The target is a bacterial CheW-like domain-containing protein.

Target sequence: MNRSAQLLVFTLDEQRYALSLDLVERVVRAVAVTPLPDAPEIVLGIINVQGRIVPVINMRNCFRLQDKKLRPSDQFIILATARRTFALAVDAVLGVVKCPSGGVVSTGDILPRMERVEGVMILADGMILISDIEKILSLGDETALNDRLKEFGDLNAEVGDELPEQVNEQ

Starting minibinder: MSEEIKQLIELAEKMQEHQEIMMDILQELKKEAKKNNDEEGEEIVKIVFAMQKELRKIFFKFLEQLVRLLLKLKKKNQ

Predicted starting complex, target first:
């Protein structure tokens, strides 16, 4: 049985990465991120997406790239996984590519293991690194993030102050 | 798979690990230089970061060609 996968392609420092389009809720331009005190290092903070508080992941940290300040030209990829909704901060989203069945080279065979990469797609114009979304947040990071989000919610409820919506229905 | 090919894959994996460690160390040195108001140190770290970014591009190109070679060799042995 042949399967086709659609992948959303994005960049970090001009290197192409991809992830399954099935997980993508939407892509938006970067908005101001509210810091979340004592959150895991890979969490930039939070944003409000249609009334939901969504953590923003620093993809540069995930791939051990040089840290830099978020720019208005950066983009957020909002993902809905079985575990949670979160956003990925990336340099740019390039579009969607179709990966034919058997077009992915998995890590651990003839591809060196790379942290948070599950495989690569070799195209005529170069290599695209396929991100392992399930490994972006460790169990420890998930737990710490949940605790910080509860603390944020409790403090806002007590003072009657809520984060204004930052991402609207397109 | 030949022993030389296994060694090549293993060396490529170590190269990737060393690049990741280098980036972590440079990030810590950047934080330290900024904390100490060390302007010369900040400039040196900035230059080394830029050089590392270019080396990473070359490494990914090397990795792409290595994977193409190994896929070709794997097909030949089928």

Nothing here was measured: every structure and outcome is a computational prediction.

The first variant combined K53E, E64K and V67T on the binder's second helix. K53 had formed a salt bridge with target D13, E64 had rested against target G126 and M127, and V67 against target V105 and I122. The prediction was a regression from the starting design, which remained the working design. The variant could not be placed reliably on the target. An acid facing D13, a reversed charge at 64 and a polar group on a hydrophobic patch were all plausible culprits.

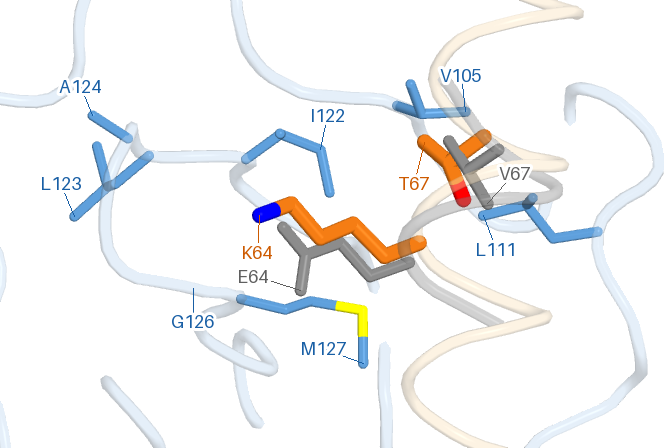
Binder mutations E64K and V67T near target V105, I122, G126 and M127, with old side chains gray, new ones orange and target residues blue. Dashes in these pictures mark polar contacts in a single prediction; the text goes by what most predictions agree on, which may be fewer bonds.

Next came D24Y and F49G. D24, on the first helix, had paired with target R64, and F49, on the second, had leaned on target Q66. Versus the working design, this was probably an equally good binder, and it was set aside. Y24 found no lasting partner and G49 only grazed Q66, suggesting that neither original contact was essential.

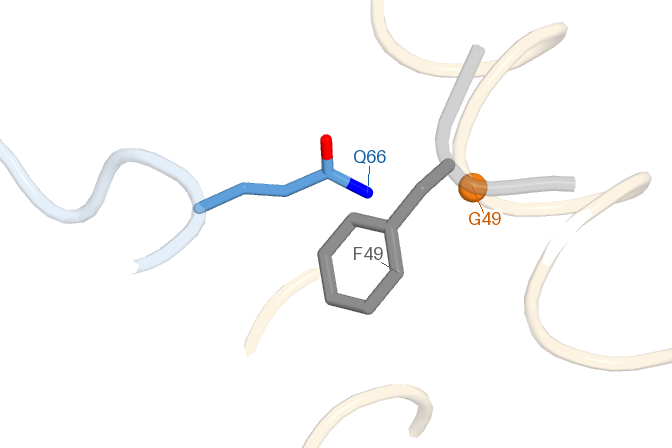
Binder mutation F49G beside target Q66.

K53E returned alongside L63M and E64L. Besides the contacts of K53 and E64, this involved L63, which had sat against target P112, M114 and M127. Together the mutations decreased the predicted affinity and left the binding mode uncertain. Like the first variant, this one put an acid opposite target D13 and removed the binder's E64, so either could have been responsible.

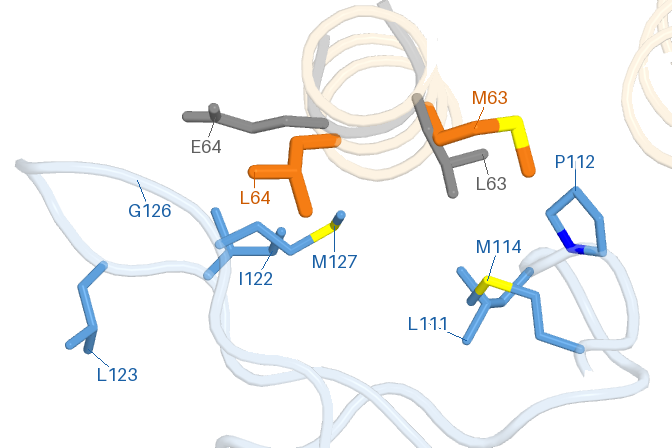
Binder mutations L63M and E64L near target P112, M114, G126 and M127, with the variant overlaid on the earlier design's pose.

Another variant carried M23I, D24Y and R68Y. M23 had touched target L65 and Q66, D24 had bridged to target R64, and R68 had lain along target I122 while hydrogen bonding to the backbone of L123. The result was probably a worse binder, with no dependable placement. Because D24Y had been tolerated earlier, suspicion fell on the branched isoleucine or the loss of arginine's backbone bond.

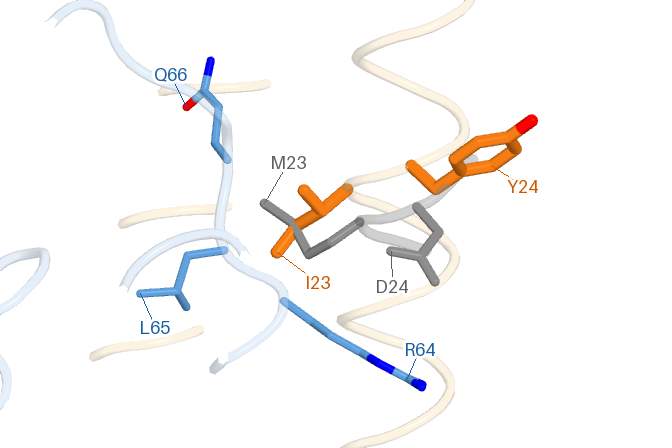
Binder mutations M23I and D24Y beside target R64, L65 and Q66.

M23L and L71Q changed the methionine on target L65 and Q66 and a leucine that had covered target V105 and I110. The prediction showed essentially no change from the working design, which stayed. L23 kept the old contacts and added target R64, while Q71 held only V105. Binder K31 also lost its salt bridge to target E41. Small gains and losses may have cancelled.

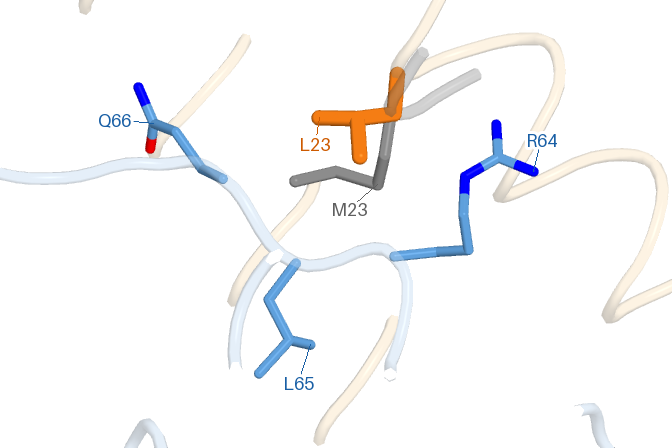
Binder mutation M23L against target R64, L65 and Q66.

V67T was then paired with R68F, altering the valine on target V105 and I122 and the arginine bonded to the target's L123 backbone. This variant was probably a much weaker binder than the working design, and no convincing complex emerged. Threonine brings a hydroxyl to a greasy surface and phenylalanine cannot replace arginine's hydrogen bond, though their separate costs were unknown.

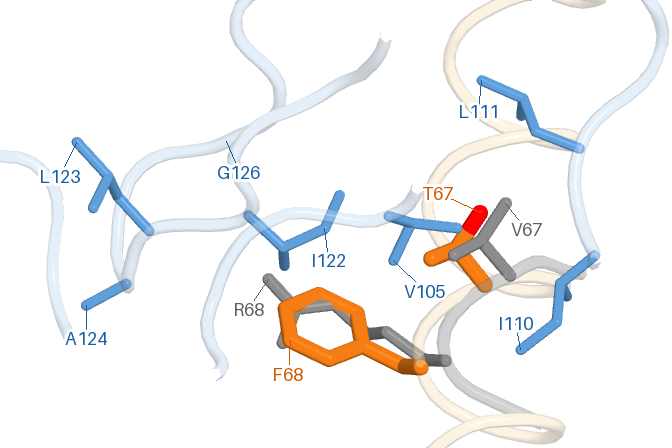
Binder mutations V67T and R68F near target V105, I122 and L123.

E64Q was tried alone, at the glutamate lying against target G126 and M127. It decreased the binder's predicted affinity, and the pose became uncertain. Glutamine has nearly the same shape, so the negative charge seemed to matter, consistent with the lysine and leucine variants. The contacts offered no charged partner to explain why.

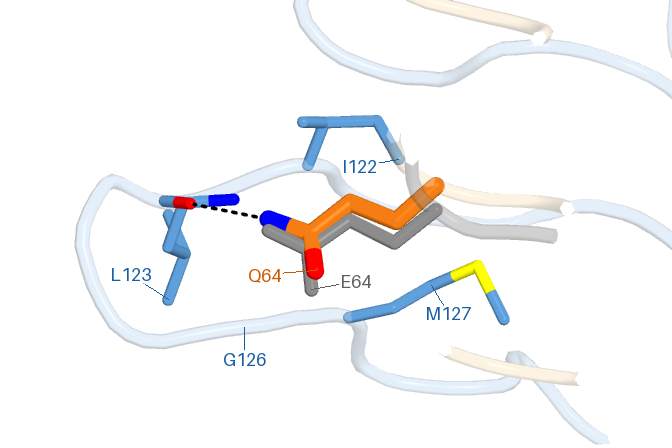
Binder mutation E64Q near target I122, L123, G126 and M127.

E20D and L63F followed. E20 had formed a salt bridge with target R64 while sitting near the like charge of target E115, and L63 had touched target P112, M114 and M127. This was probably a neutral change, and it was not kept. D20 preserved both the attraction and the repulsion. F63 additionally reached target L111, but binder Q16 lost target M114. There was apparently room for a ring, without a net benefit.

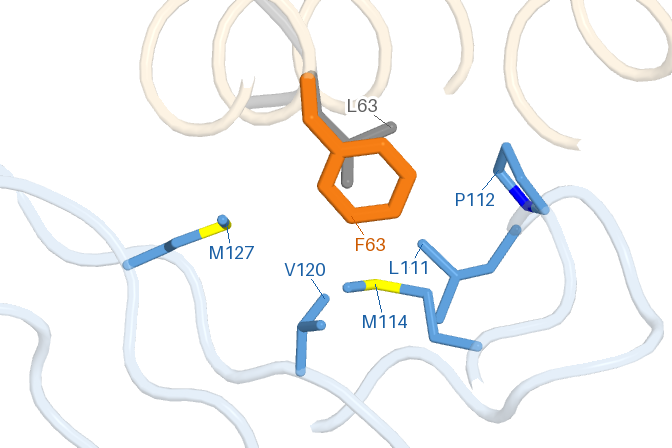
Binder mutation L63F among target L111, P112, M114, V120 and M127.

K31V removed the lysine paired with target E41, and its companion E64K replaced the glutamate on target G126 and M127. The prediction was a large regression, with no trustworthy pose. The K31 bridge had vanished before without evident harm, whereas E64 had proved sensitive on its own, making the charge reversal the likelier cause.

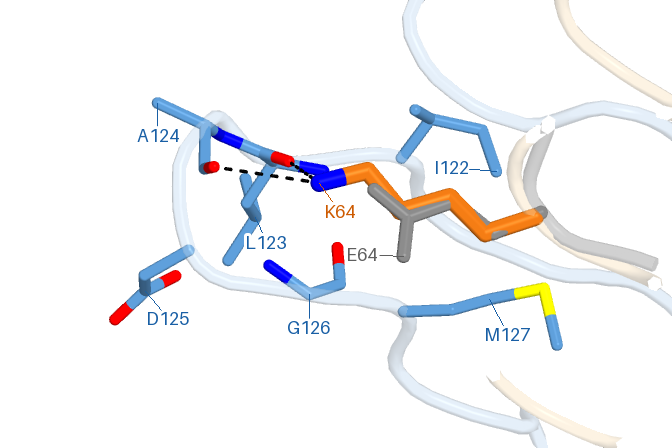
Binder mutation E64K near target D125, G126 and M127.

E20D was then tested by itself, shortening the acid between target R64 and E115. Versus the working design, it was probably an equally good binder and was not adopted. D20 still touched R64, this time without a salt bridge, and stayed near E115. The bridge may have been worth little with another acid so close.

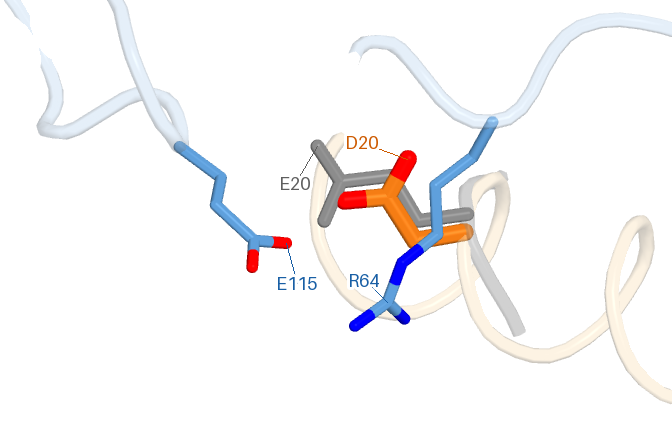
Binder mutation E20D beside target R64 and E115.

E20N and K53L removed the charges that had paired with target R64 and target D13, respectively. They increased the predicted affinity, and this variant became the working design. N20 still lay against R64 without repelling E115, and L53 settled on target L65 and Q66. Binder Q16 gained a hydrogen bond to the target's R113 backbone, while binder M23 and R56 slipped off L65. Relief of repulsion and new hydrophobic packing could each have helped.

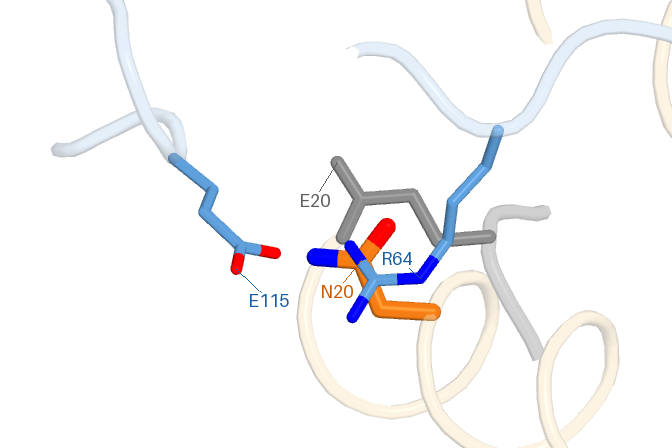
Binder mutation E20N beside target R64 and E115.

On that background came E13D, Q19F and Q27K, all in the first helix. E13 had touched target P112 and R113 and bonded to the R113 backbone, Q19 had no regular partner, and Q27 had only brushed target L65. This was probably a better binder, and all three were carried forward. D13 kept the backbone bond and added target L111, K27 bonded to the target's L65 backbone, and F19 stayed clear of the target. Binder E17 gained a salt bridge with R113, although Q16 lost its backbone bond. The shorter acid may have let the helix sit closer to this loop, but no mutation was isolated.

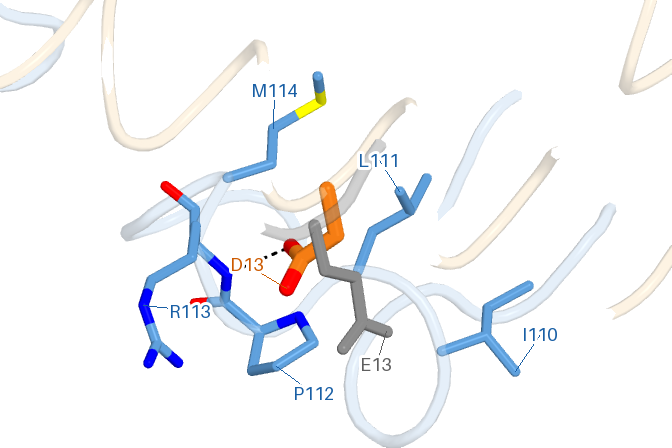
Binder mutation E13D against the target loop from I110 to M114.

R56D and F60V altered the middle of the second helix, where R56 was again resting on target L65 and F60 spanned target Q15, M127 and L129. The prediction was a steep regression from the working design, with the pose no longer well defined. Valine probably left a gap where the ring had been, and aspartate lacked arginine's reach. Either could have done the damage.

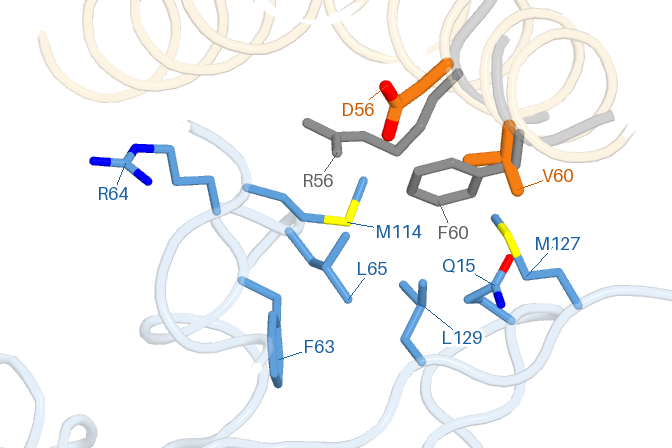
Binder mutations F60V and R56D near target Q15, L65, M127 and L129.

V67F enlarged a side chain that by then touched target V105, V120 and I122. Versus the working design, this variant was probably the stronger binder, and it took over. The ring retained those contacts and extended to target I110 and L111. As the sole mutation, it suggested that valine had underfilled this hydrophobic patch, which also fitted the poor showing of both threonine variants.

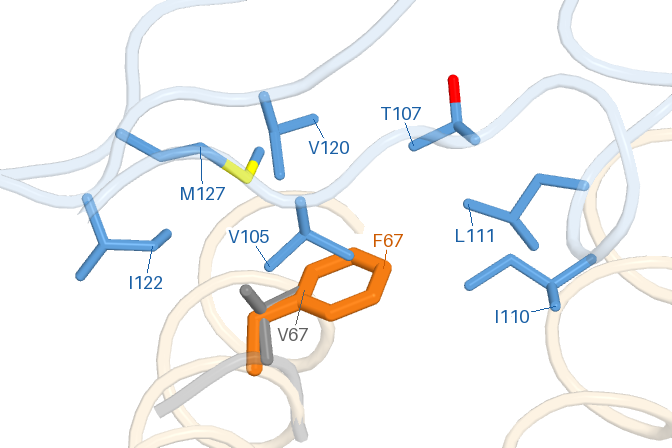
Binder mutation V67F among target V105, I110, L111, V120 and I122.

K46E and F49Y changed a lysine with no consistent target contact and the phenylalanine on target Q66. The pair increased the predicted affinity and joined the working design. E46 hydrogen bonded to Q66, Y49 stayed against it, and binder K27 gained a salt bridge with target E41. More polar surroundings plausibly suited the glutamine's amide, though the credit could not be divided.

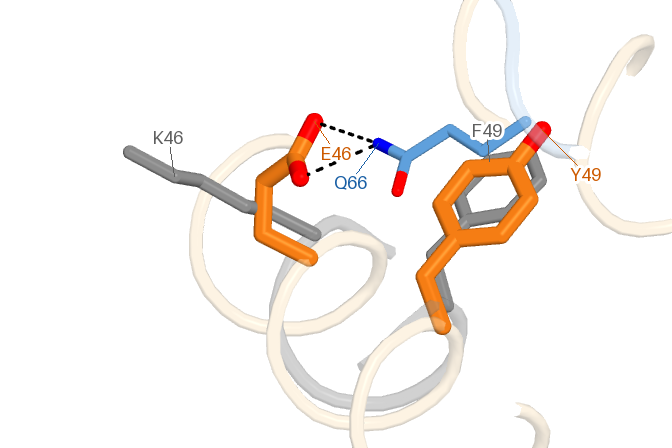
Binder mutations F49Y and K46E around target Q66.

I9F and K57I replaced an isoleucine on target I110 and a lysine paired with target E14. This was probably a neutral change, so the working design stood. F9 added target L111 and binder F67 reached target T107 and M127, but I57 lost hold of the target. Extra packing may have offset the missing salt bridge.

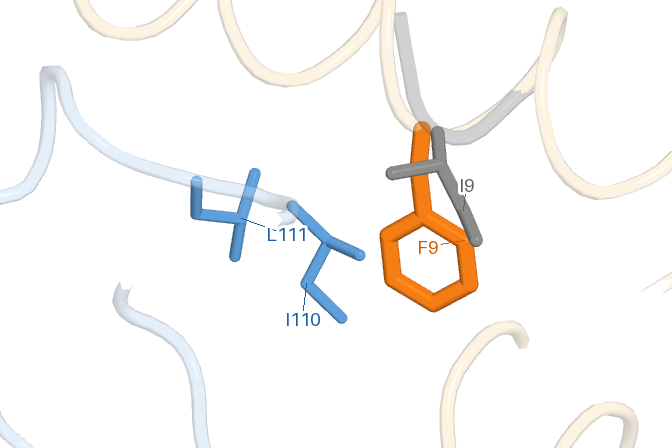
Binder mutation I9F beside target I110 and L111.

The best design overall carried E13D, Q19F, E20N, Q27K, K46E, F49Y, K53L and V67F. It was predicted to bind far better than the start, with a confidently modelled interface.

Final sequence: MSEEIKQLIELADKMQEHFNIMMDILKELKKEAKKNNDEEGEEIVEIVYAMQLELRKIFFKFLEQLFRLLLKLKKKNQ

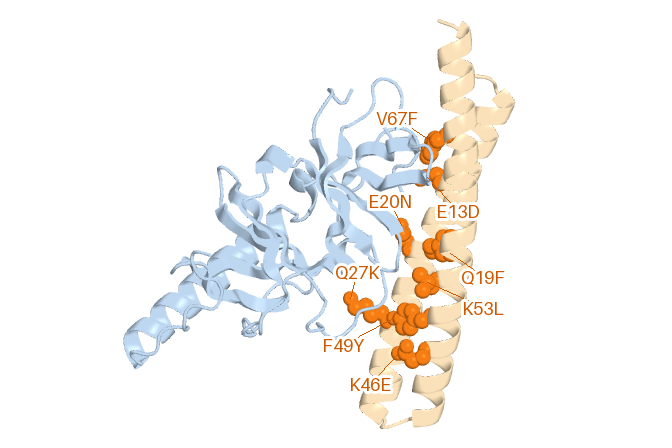
The final complex, with the target pale blue, the binder pale orange and side chains that differ from the start as orange spheres.

For this target, the predictions favor a second helix that fills the hydrophobic surface, with a large aromatic at binder position 67 over target V105, L111, V120 and I122. They most clearly support that ring and glutamate at binder 64. With less certainty, they favor keeping the binder's F60 on target M127 and L129, R56 by target L65, and R68 bonded to the target's L123 backbone.

Around that core, the preferred designs had binder D13 and E17 at target R113, an uncharged residue at 20 near target R64 and E115, lysine at 27 for target E41, leucine at 53, and polar partners for target Q66 at 46 and 49. The predictions argue against replacing the binder's E64, even with glutamine. Threonine at 67, aromatics at 68, an acid at 53 or 56 and a small residue at 60 also look best avoided, though each appeared only alongside other mutations.